Student: The target is the Stage 0 sporulation protein A homolog from Eubacteriales.

Target sequence: MRILIAEDDLANAKFLSKYLGKFGEVVVTKDGIEAVDAFVNALEYGEPFELCCLDIMMPKIDGYKALSSIRSAERKHGVSRMLRTKVIMTSALDEASFDSSVASDDYDDYICKPIDIMKFNEILKNLDII

Starting nanobody: QLQLVESGGGLVQAGGSMRLSCAASGSISDAVMGWHRQAPGKQRELVAAILGGFTYLDDSVKGRFTISRDNTKNTVYLQMNSLKVEDTAVYYCARGNFLNPDRYGYWGQGTQVTVSS

Structure prediction before any mutation:
């Protein structure tokens, strides 16, 4: 299983990489440009990610724009909704209120930082990651 | 193997405009395409990127530069307006070389842009 982490906070990236590294190969990116680039390259070379943890607030391109680009790339490559990468959005507690109207079709779940490991495991089980 | 060839660089007066082109030998559909620049004695920096329906412009060039893509020609453009001496650099077109350990990106040979005062 290949896992993409898009997180600009070093401590959160290290935590996620260590925890998720138990389940597969982890690729860490630190802004929205790197995240989309890593995703599209993996898709083009036939080695797509099965899970993406995508920070909402990232430098250069934010997580929502990165998600939109990722889903657009999947559609253009003929990836069905059933086979698309599972995307979990992460947000900080002090960011603007999470708008539930954008919680719709493009991402699979979300979790607030600091990440509660018990809640994170529940999400991963519900998405059939673990 | 994808090849990227930059063109359009040269000498320009401060306040002037210039358009750079990057012709790709193959499809650039869905790729993240970017323009980087390297000034003398500095590290290469990302100036602009285009991905899906979005563009990114570095704060140092926002409002002055525009990036665009023509997929029918497999070409990426950088329109540079209100040029400053600080914009003097070698400009490189790139595909997918943004710290991705799974794949190497592709770079052009670069084109020199020189802005004189």
């Amino acid at each position: 299983m290949r896992i993409l982490i898009a997180e600009d906070d070093l401590a959160n990236a290290k935590f996620l990489s260590k925890y998720l590294g138990k389940f597969g190969e982890v690729v860490v990116t630190k802004d929205g440009i790197e995240a989309v680039d890593a995703f599209v390259n993996a898709l083009e070379y036939g080695e797509p990610f099965e899970l993406c943890c995508l920070d909402i607030m990232m430098p250069k391109i934010d997580g929502y724009k990165a998600l939109s680009s990722i889903r657009s790339a999947e559609r253009k490559h003929g990836v069905s909704r059933m086979l698309r990468t599972k995307v979990i959005m992460t947000s900080a507690l002090d960011e603007a209120s999470f708008d539930s109207s954008v919680a719709s079709d493009d991402y699979d779940d979300y979790i607030c930082k600091p990440i509660d490991i018990m809640k994170f495991n529940e999400i991963l089980k519900n998405l059939d990651i673990i | 193997q994808l090849q990227l060839v930059e063109s359009g660089g040269g000498l320009v007066q401060a306040g002037g405009s210039m358009r750079l082109s990057c012709a790709a030998s193959g499809s650039i559909s869905d790729a993240v395409m970017g323009w980087h620049r390297q000034a003398p004695g500095k590290q290469r920096e990302l100036v602009a990127a285009i991905l899906g329906g979005f563009t990114y412009l570095d704060d140092s060039v926002k409002g002055r530069f525009t990036i665009s893509r023509d997929n029918t020609k497999n070409t990426v453009y950088l329109q540079m307006n209100s040029l400053k001496v600080e914009d003097t650099a070698v400009y490189y077109c790139a595909r997918g070389n943004f710290l991705n350990p799974d794949r190497y990106g592709y770079w052009g040979q670069g084109t020199q842009v020189t802005v004189s005062s």

Tutor: All structures and binding effects here are computed predictions, and none is measured.

Student: Numbering each chain sequentially, what happens with the nanobody swaps Y56N, G96S and N97R?

Tutor: Predicted binding is much weaker, so the starting nanobody remains our template. Its Y56, in CDR2, lies against target I33, K60 and I61, while G96 and N97 in CDR3 only graze the surface around target D37. The new design cannot be placed reliably on the target. Losing the aromatic ring is a plausible cause, but the three swaps cannot be separated.

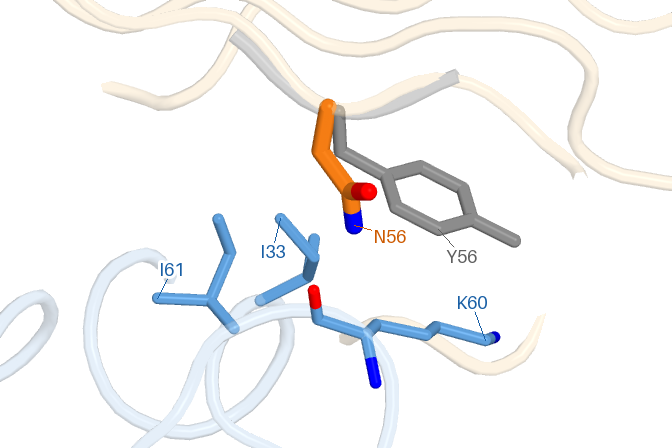
Y56N is overlaid on the template's pose, with the old side chain gray, the new one orange, and target I33, K60 and I61 blue. Dashes in these pictures mark polar contacts in a single prediction; the text goes by what most predictions agree on, which may be fewer bonds.

Student: What about D30V, F54Y and D102G?

Tutor: Computed binding is about the same, and the template stays. In CDR1, V30 rests against target K76 and H77 as the aspartate does. In CDR2, Y54 keeps the ring's contacts with target K65 and S68 and adds a hydrogen bond to S68. Binder position 102 has no lasting contact either way, while binder Y104 now meets target N41. Extra contacts need not add up to a gain.

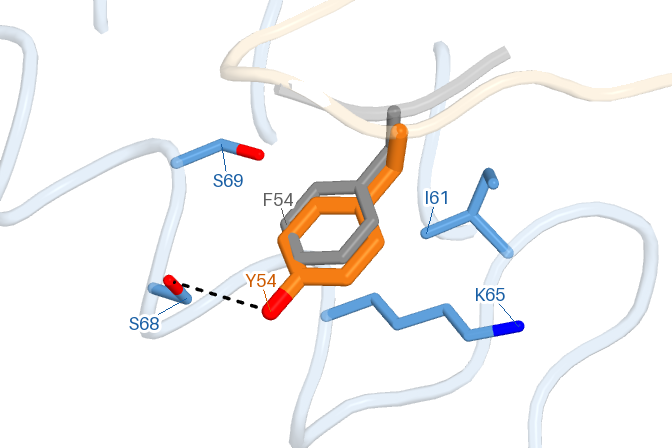
F54Y is shown with target I61, K65, S68 and S69.

Student: And Y56E alone?

Tutor: The calculation strongly disfavors it and finds no dependable binding arrangement, so Y56 stays. Glutamate might seem a good partner for target K60, but tyrosine also covers target I33 and I61. A charged group is probably a poor substitute for a broad ring beside those nonpolar side chains.

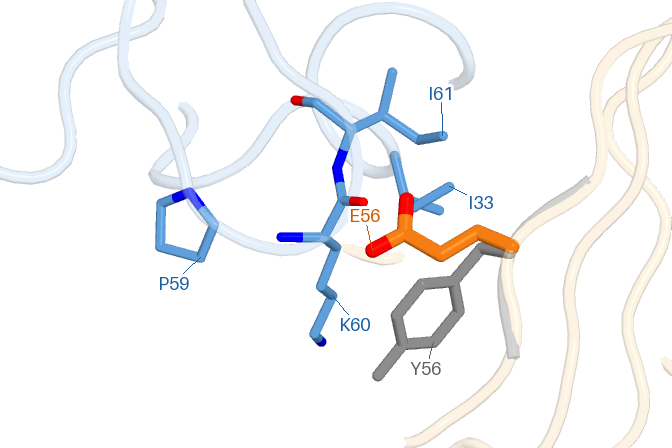
Y56E is overlaid on the template's pose beside target I33, P59, K60 and I61.

Student: What does Y106F do?

Tutor: Predicted binding is essentially unchanged, and the template keeps its tyrosine. Removing the hydroxyl from this CDR3 residue removes a hydrogen bond to target Y45, and phenylalanine finds no stable contact in its place. That bond apparently contributes little, perhaps because water can satisfy the same groups.

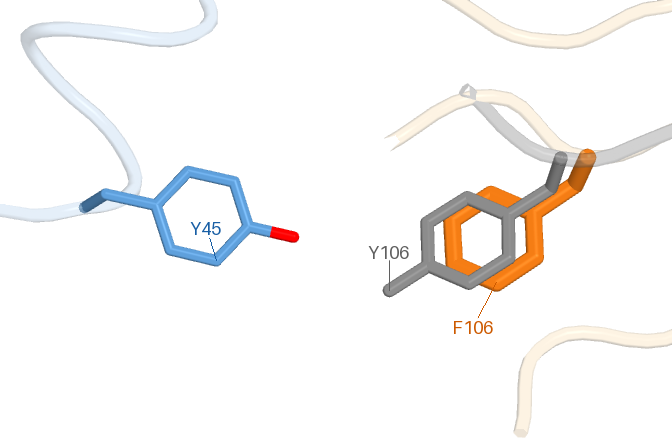
Y106F is shown with target Y45.

Student: How does L51V fare?

Tutor: Computed binding goes up sharply, and this design becomes the template. In CDR2, leucine touches target V36 and I61. Valine keeps both, adds target I33 and makes a backbone hydrogen bond to target S69. Elsewhere, binder D30 gains a hydrogen bond to target H77. The shorter side chain may let the loop settle more snugly against this hydrophobic patch.

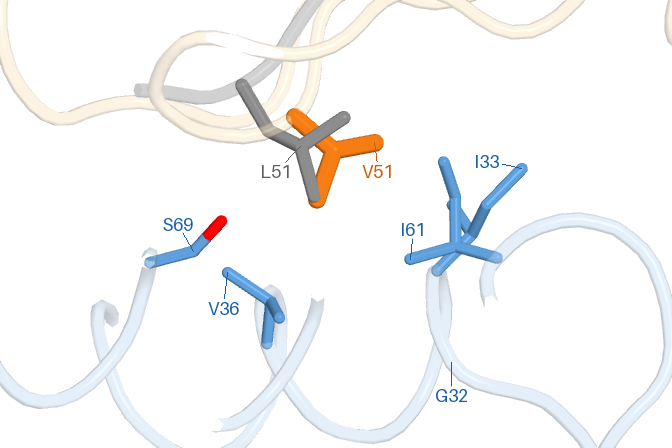
L51V is shown with target G32, I33, V36, I61 and S69.

Student: What follows from F54I?

Tutor: It is expected to hurt considerably and is not kept. Phenylalanine lies along target K65 and S68, whereas isoleucine reaches only K65. Binder V51 also loses target I33 and I61, and binder D30 loses its hydrogen bond to target H77. Being hydrophobic seems insufficient here, and a flat ring may help seat the neighboring residues.

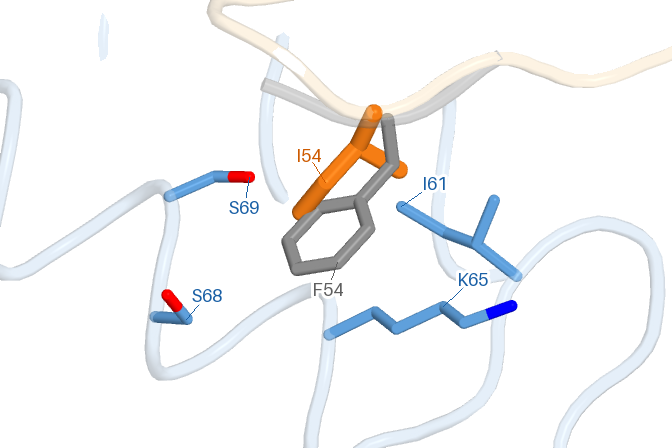
F54I is shown with target I61, K65, S68 and S69.

Student: Suppose D30Q, Y56E and L99H come together?

Tutor: Predicted binding is far weaker, leaving the template as it is. Q30 still touches target K76 but lacks the aspartate's salt bridge to it and its contacts with target H77. E56 retains target I33 and K60 but loses I61. In CDR3, L99 meets target T29 and E34, while histidine meets only E34. Binder V51 also loses its backbone bond. Y56E is a likely contributor given its effect alone, though the others may add to the damage.

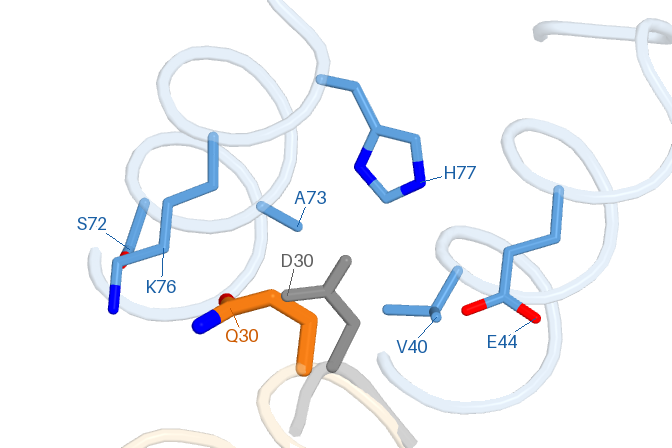
D30Q is shown with nearby target residues, including A73, K76 and H77.

Student: What about V51L, F54Y and N100D?

Tutor: Computed binding goes down steeply, and none of these is carried forward. Returning to leucine gives up valine's contact with target I33 and its backbone bond to target S69. Either ring at 54 meets target K65 and S68, and binder position 100 has no regular partner before or after. V51L is the main suspect, since it undoes a large predicted gain.

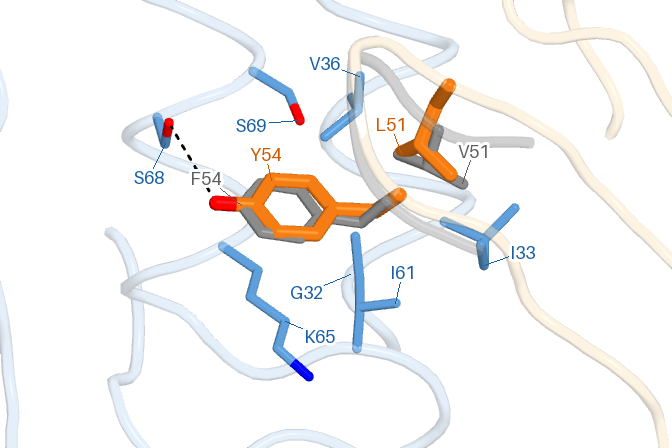
V51L and F54Y are shown with target residues including I33, V36, I61, K65, S68 and S69.

Student: And S29D, F54Y and N97R?

Tutor: Predicted binding is stronger, making this the new template. In CDR1, S29 only brushes target K76, whereas aspartate forms a salt bridge with it as binder D30 gives up its own. Y54 preserves the contacts with target K65 and S68. R97 loses asparagine's backbone hydrogen bond to target D37, but the backbones of binder L99 and G96 gain bonds to target D37 and N41, respectively. The new charge pair or the rearranged CDR3 bonds could be responsible, as no swap is isolated.

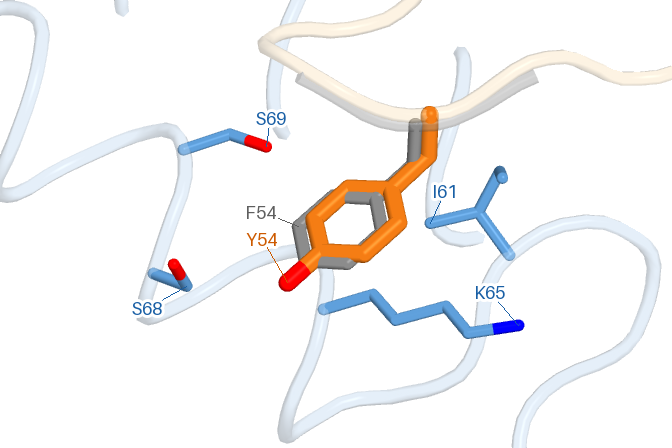
F54Y is shown beside target I61, K65, S68 and S69.

Student: What happens with A49W?

Tutor: It is heavily disfavored by the calculation, so alanine stays. This small CDR2 residue sits just within reach of target I33, and with tryptophan there the model gives no trustworthy complex. There is probably too little room for such a large ring.

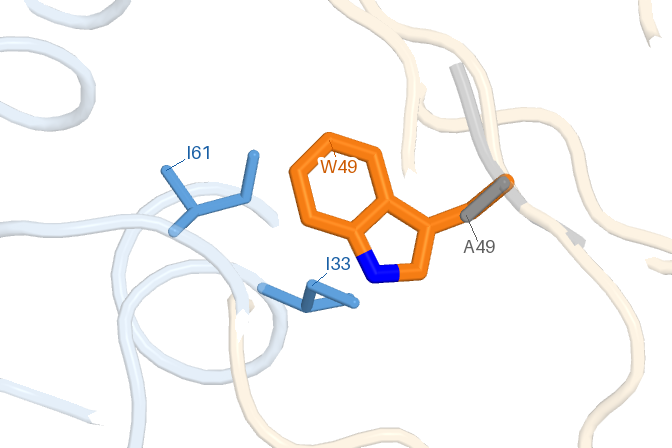
A49W is overlaid on the template's pose beside target I33 and I61.

Student: How about D30L?

Tutor: Computed binding holds roughly level, and the template is unchanged. Aspartate touches and hydrogen-bonds to target H77, while leucine leans on target A73 and K76. Nonpolar contact may compensate for the lost bond, suggesting that this position does not need a charge.

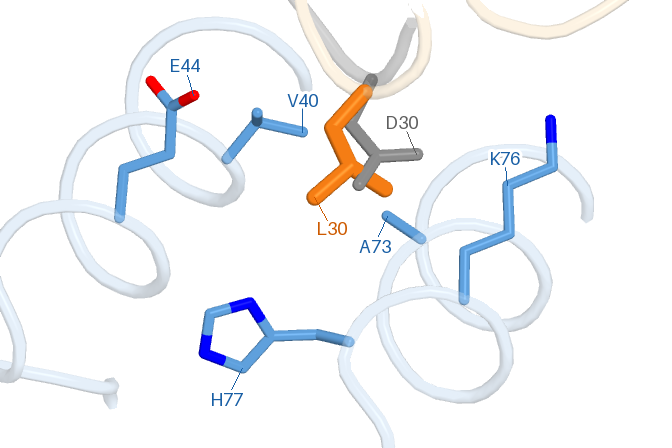
D30L is shown with target V40, E44, A73, K76 and H77.

Student: What do V51L, R95S and Y106R do?

Tutor: Together they are expected to hurt badly and are left behind. Leucine again loses target I33. In CDR3, serine cannot replace arginine's salt bridge to target E44, and R106 loses tyrosine's hydrogen bond to target Y45. Binder A49 gains contact with target I33, but binder L99 loses its backbone bond to target D37. Both V51L and the missing salt bridge could matter, in unknown proportions.

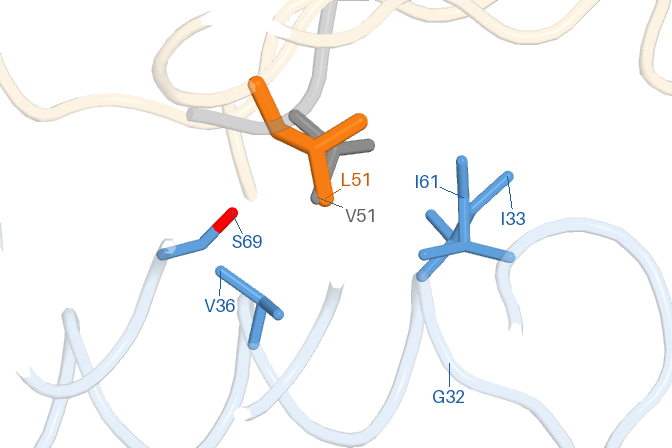
V51L is shown with target G32, I33, V36, I61 and S69.

Student: And Y56D?

Tutor: Predicted binding is much weaker, so tyrosine remains. In this template it covers target I33 and K60, while aspartate keeps only K60. Binder V51 also loses target I33 and I61, and binder D30 loses its bond to target H77. Both acidic replacements now suggest that the ring's surface matters more than a charge opposite the lysine.

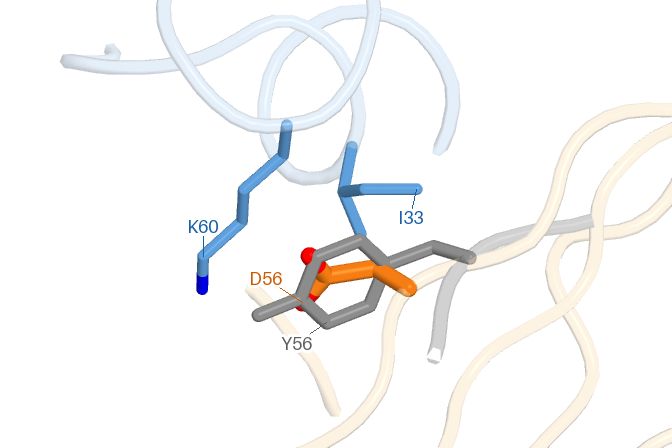
Y56D is shown with target I33 and K60.

Student: What comes of V32L, Y54F and R95K?

Tutor: Computed binding drops a long way, and the template stands. In CDR1, V32 touches target V36 and D37, while leucine trades V36 for I33. K95 hardly reaches target E44, with which arginine forms a salt bridge. F54 keeps the ring's contacts. Among other shifts, binder V51 loses target I33 and V36. Extra bulk at 32 or lysine's shorter reach could explain the drop, but neither is tested alone.

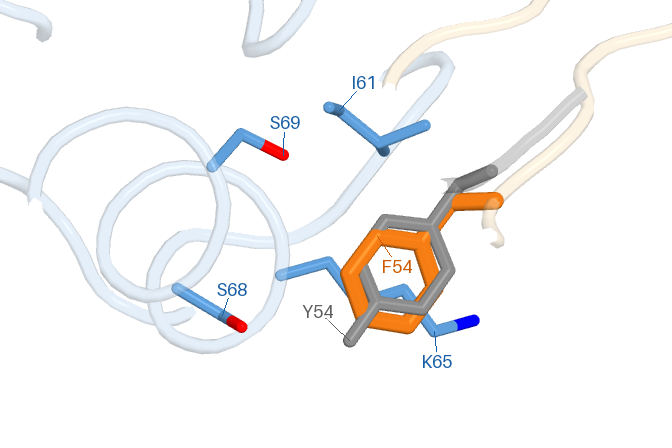
Y54F is shown with target I61, K65, S68 and S69.

Student: What about L57Y, D102E and G105S?

Tutor: This design is disfavored by the calculation and is not adopted. Position 57 in CDR2 has no persistent contact either way. In CDR3, D102 hydrogen-bonds to target N41 despite lying near the like-charged target D37, and G105 skims target Y45. Neither replacement holds a contact. Binder G96 also loses its bond to N41, although binder F98 and L99 gain target E34 and A38, respectively. The lost bonds to N41 may outweigh those gains.

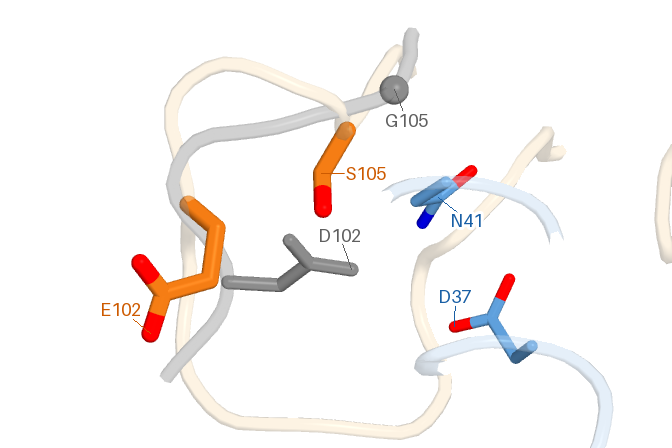
D102E and G105S are shown with target D37 and N41.

Student: How do D30T, G53I and P101G fare?

Tutor: Computed binding goes up, and this design becomes the template. Threonine gives up aspartate's hydrogen bond to target H77 but nestles against target A73, K76 and H77. I53 in CDR2 loses glycine's faint touch on target S69, and position 101 in CDR3 has no steady partner before or after. Binder D29 and A49 gain closer contact with target K76 and I33, respectively. Threonine's fit or altered loop flexibility might help, but the contacts do not settle which.

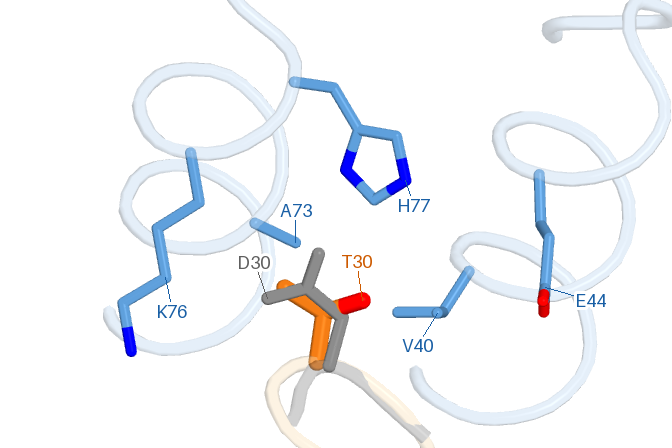
D30T is shown with target V40, E44, A73, K76 and H77.

Student: Which design is best overall?

Tutor: The one carrying S29D, D30T, L51V, G53I, F54Y, N97R and P101G. Its predicted binding is far stronger than the starting nanobody's, and its interface is modelled with confidence.

Final sequence: QLQLVESGGGLVQAGGSMRLSCAASGSIDTAVMGWHRQAPGKQRELVAAIVGIYTYLDDSVKGRFTISRDNTKNTVYLQMNSLKVEDTAVYYCARGRFLNGDRYGYWGQGTQVTVSS

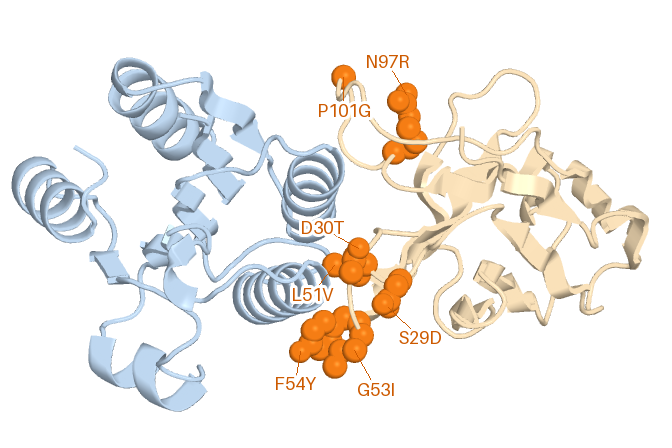
The final complex is shown with the target pale blue, the binder pale orange, and side chains that differ from the start as orange spheres.

Student: What does this target want from a binder?

Tutor: The predictions favor a close fit between CDR2 and the target's hydrophobic patch of I33, V36 and I61. On the binder, that means compact valine at 51, a small residue at 49, tyrosine at 56, and an aromatic ring at 54 along target K65 and S68. These preferences have the clearest support, from single swaps.

Less certainly, they favor binder D29 paired with target K76, binder R95 paired with target E44, and binder V32 against target V36 and D37. In CDR3, F98 and L99 cover target I33 and E34, while the backbone bonds to target D37 and N41. Binder position 30 accepts several side chains, and the hydroxyl at 106 appears dispensable.

The calculations argue against acidic residues at binder position 56, tryptophan at 49, leucine at 51 and isoleucine at 54. At the core of this interface, they favor side chains that match the surface in size and shape as well as in chemistry.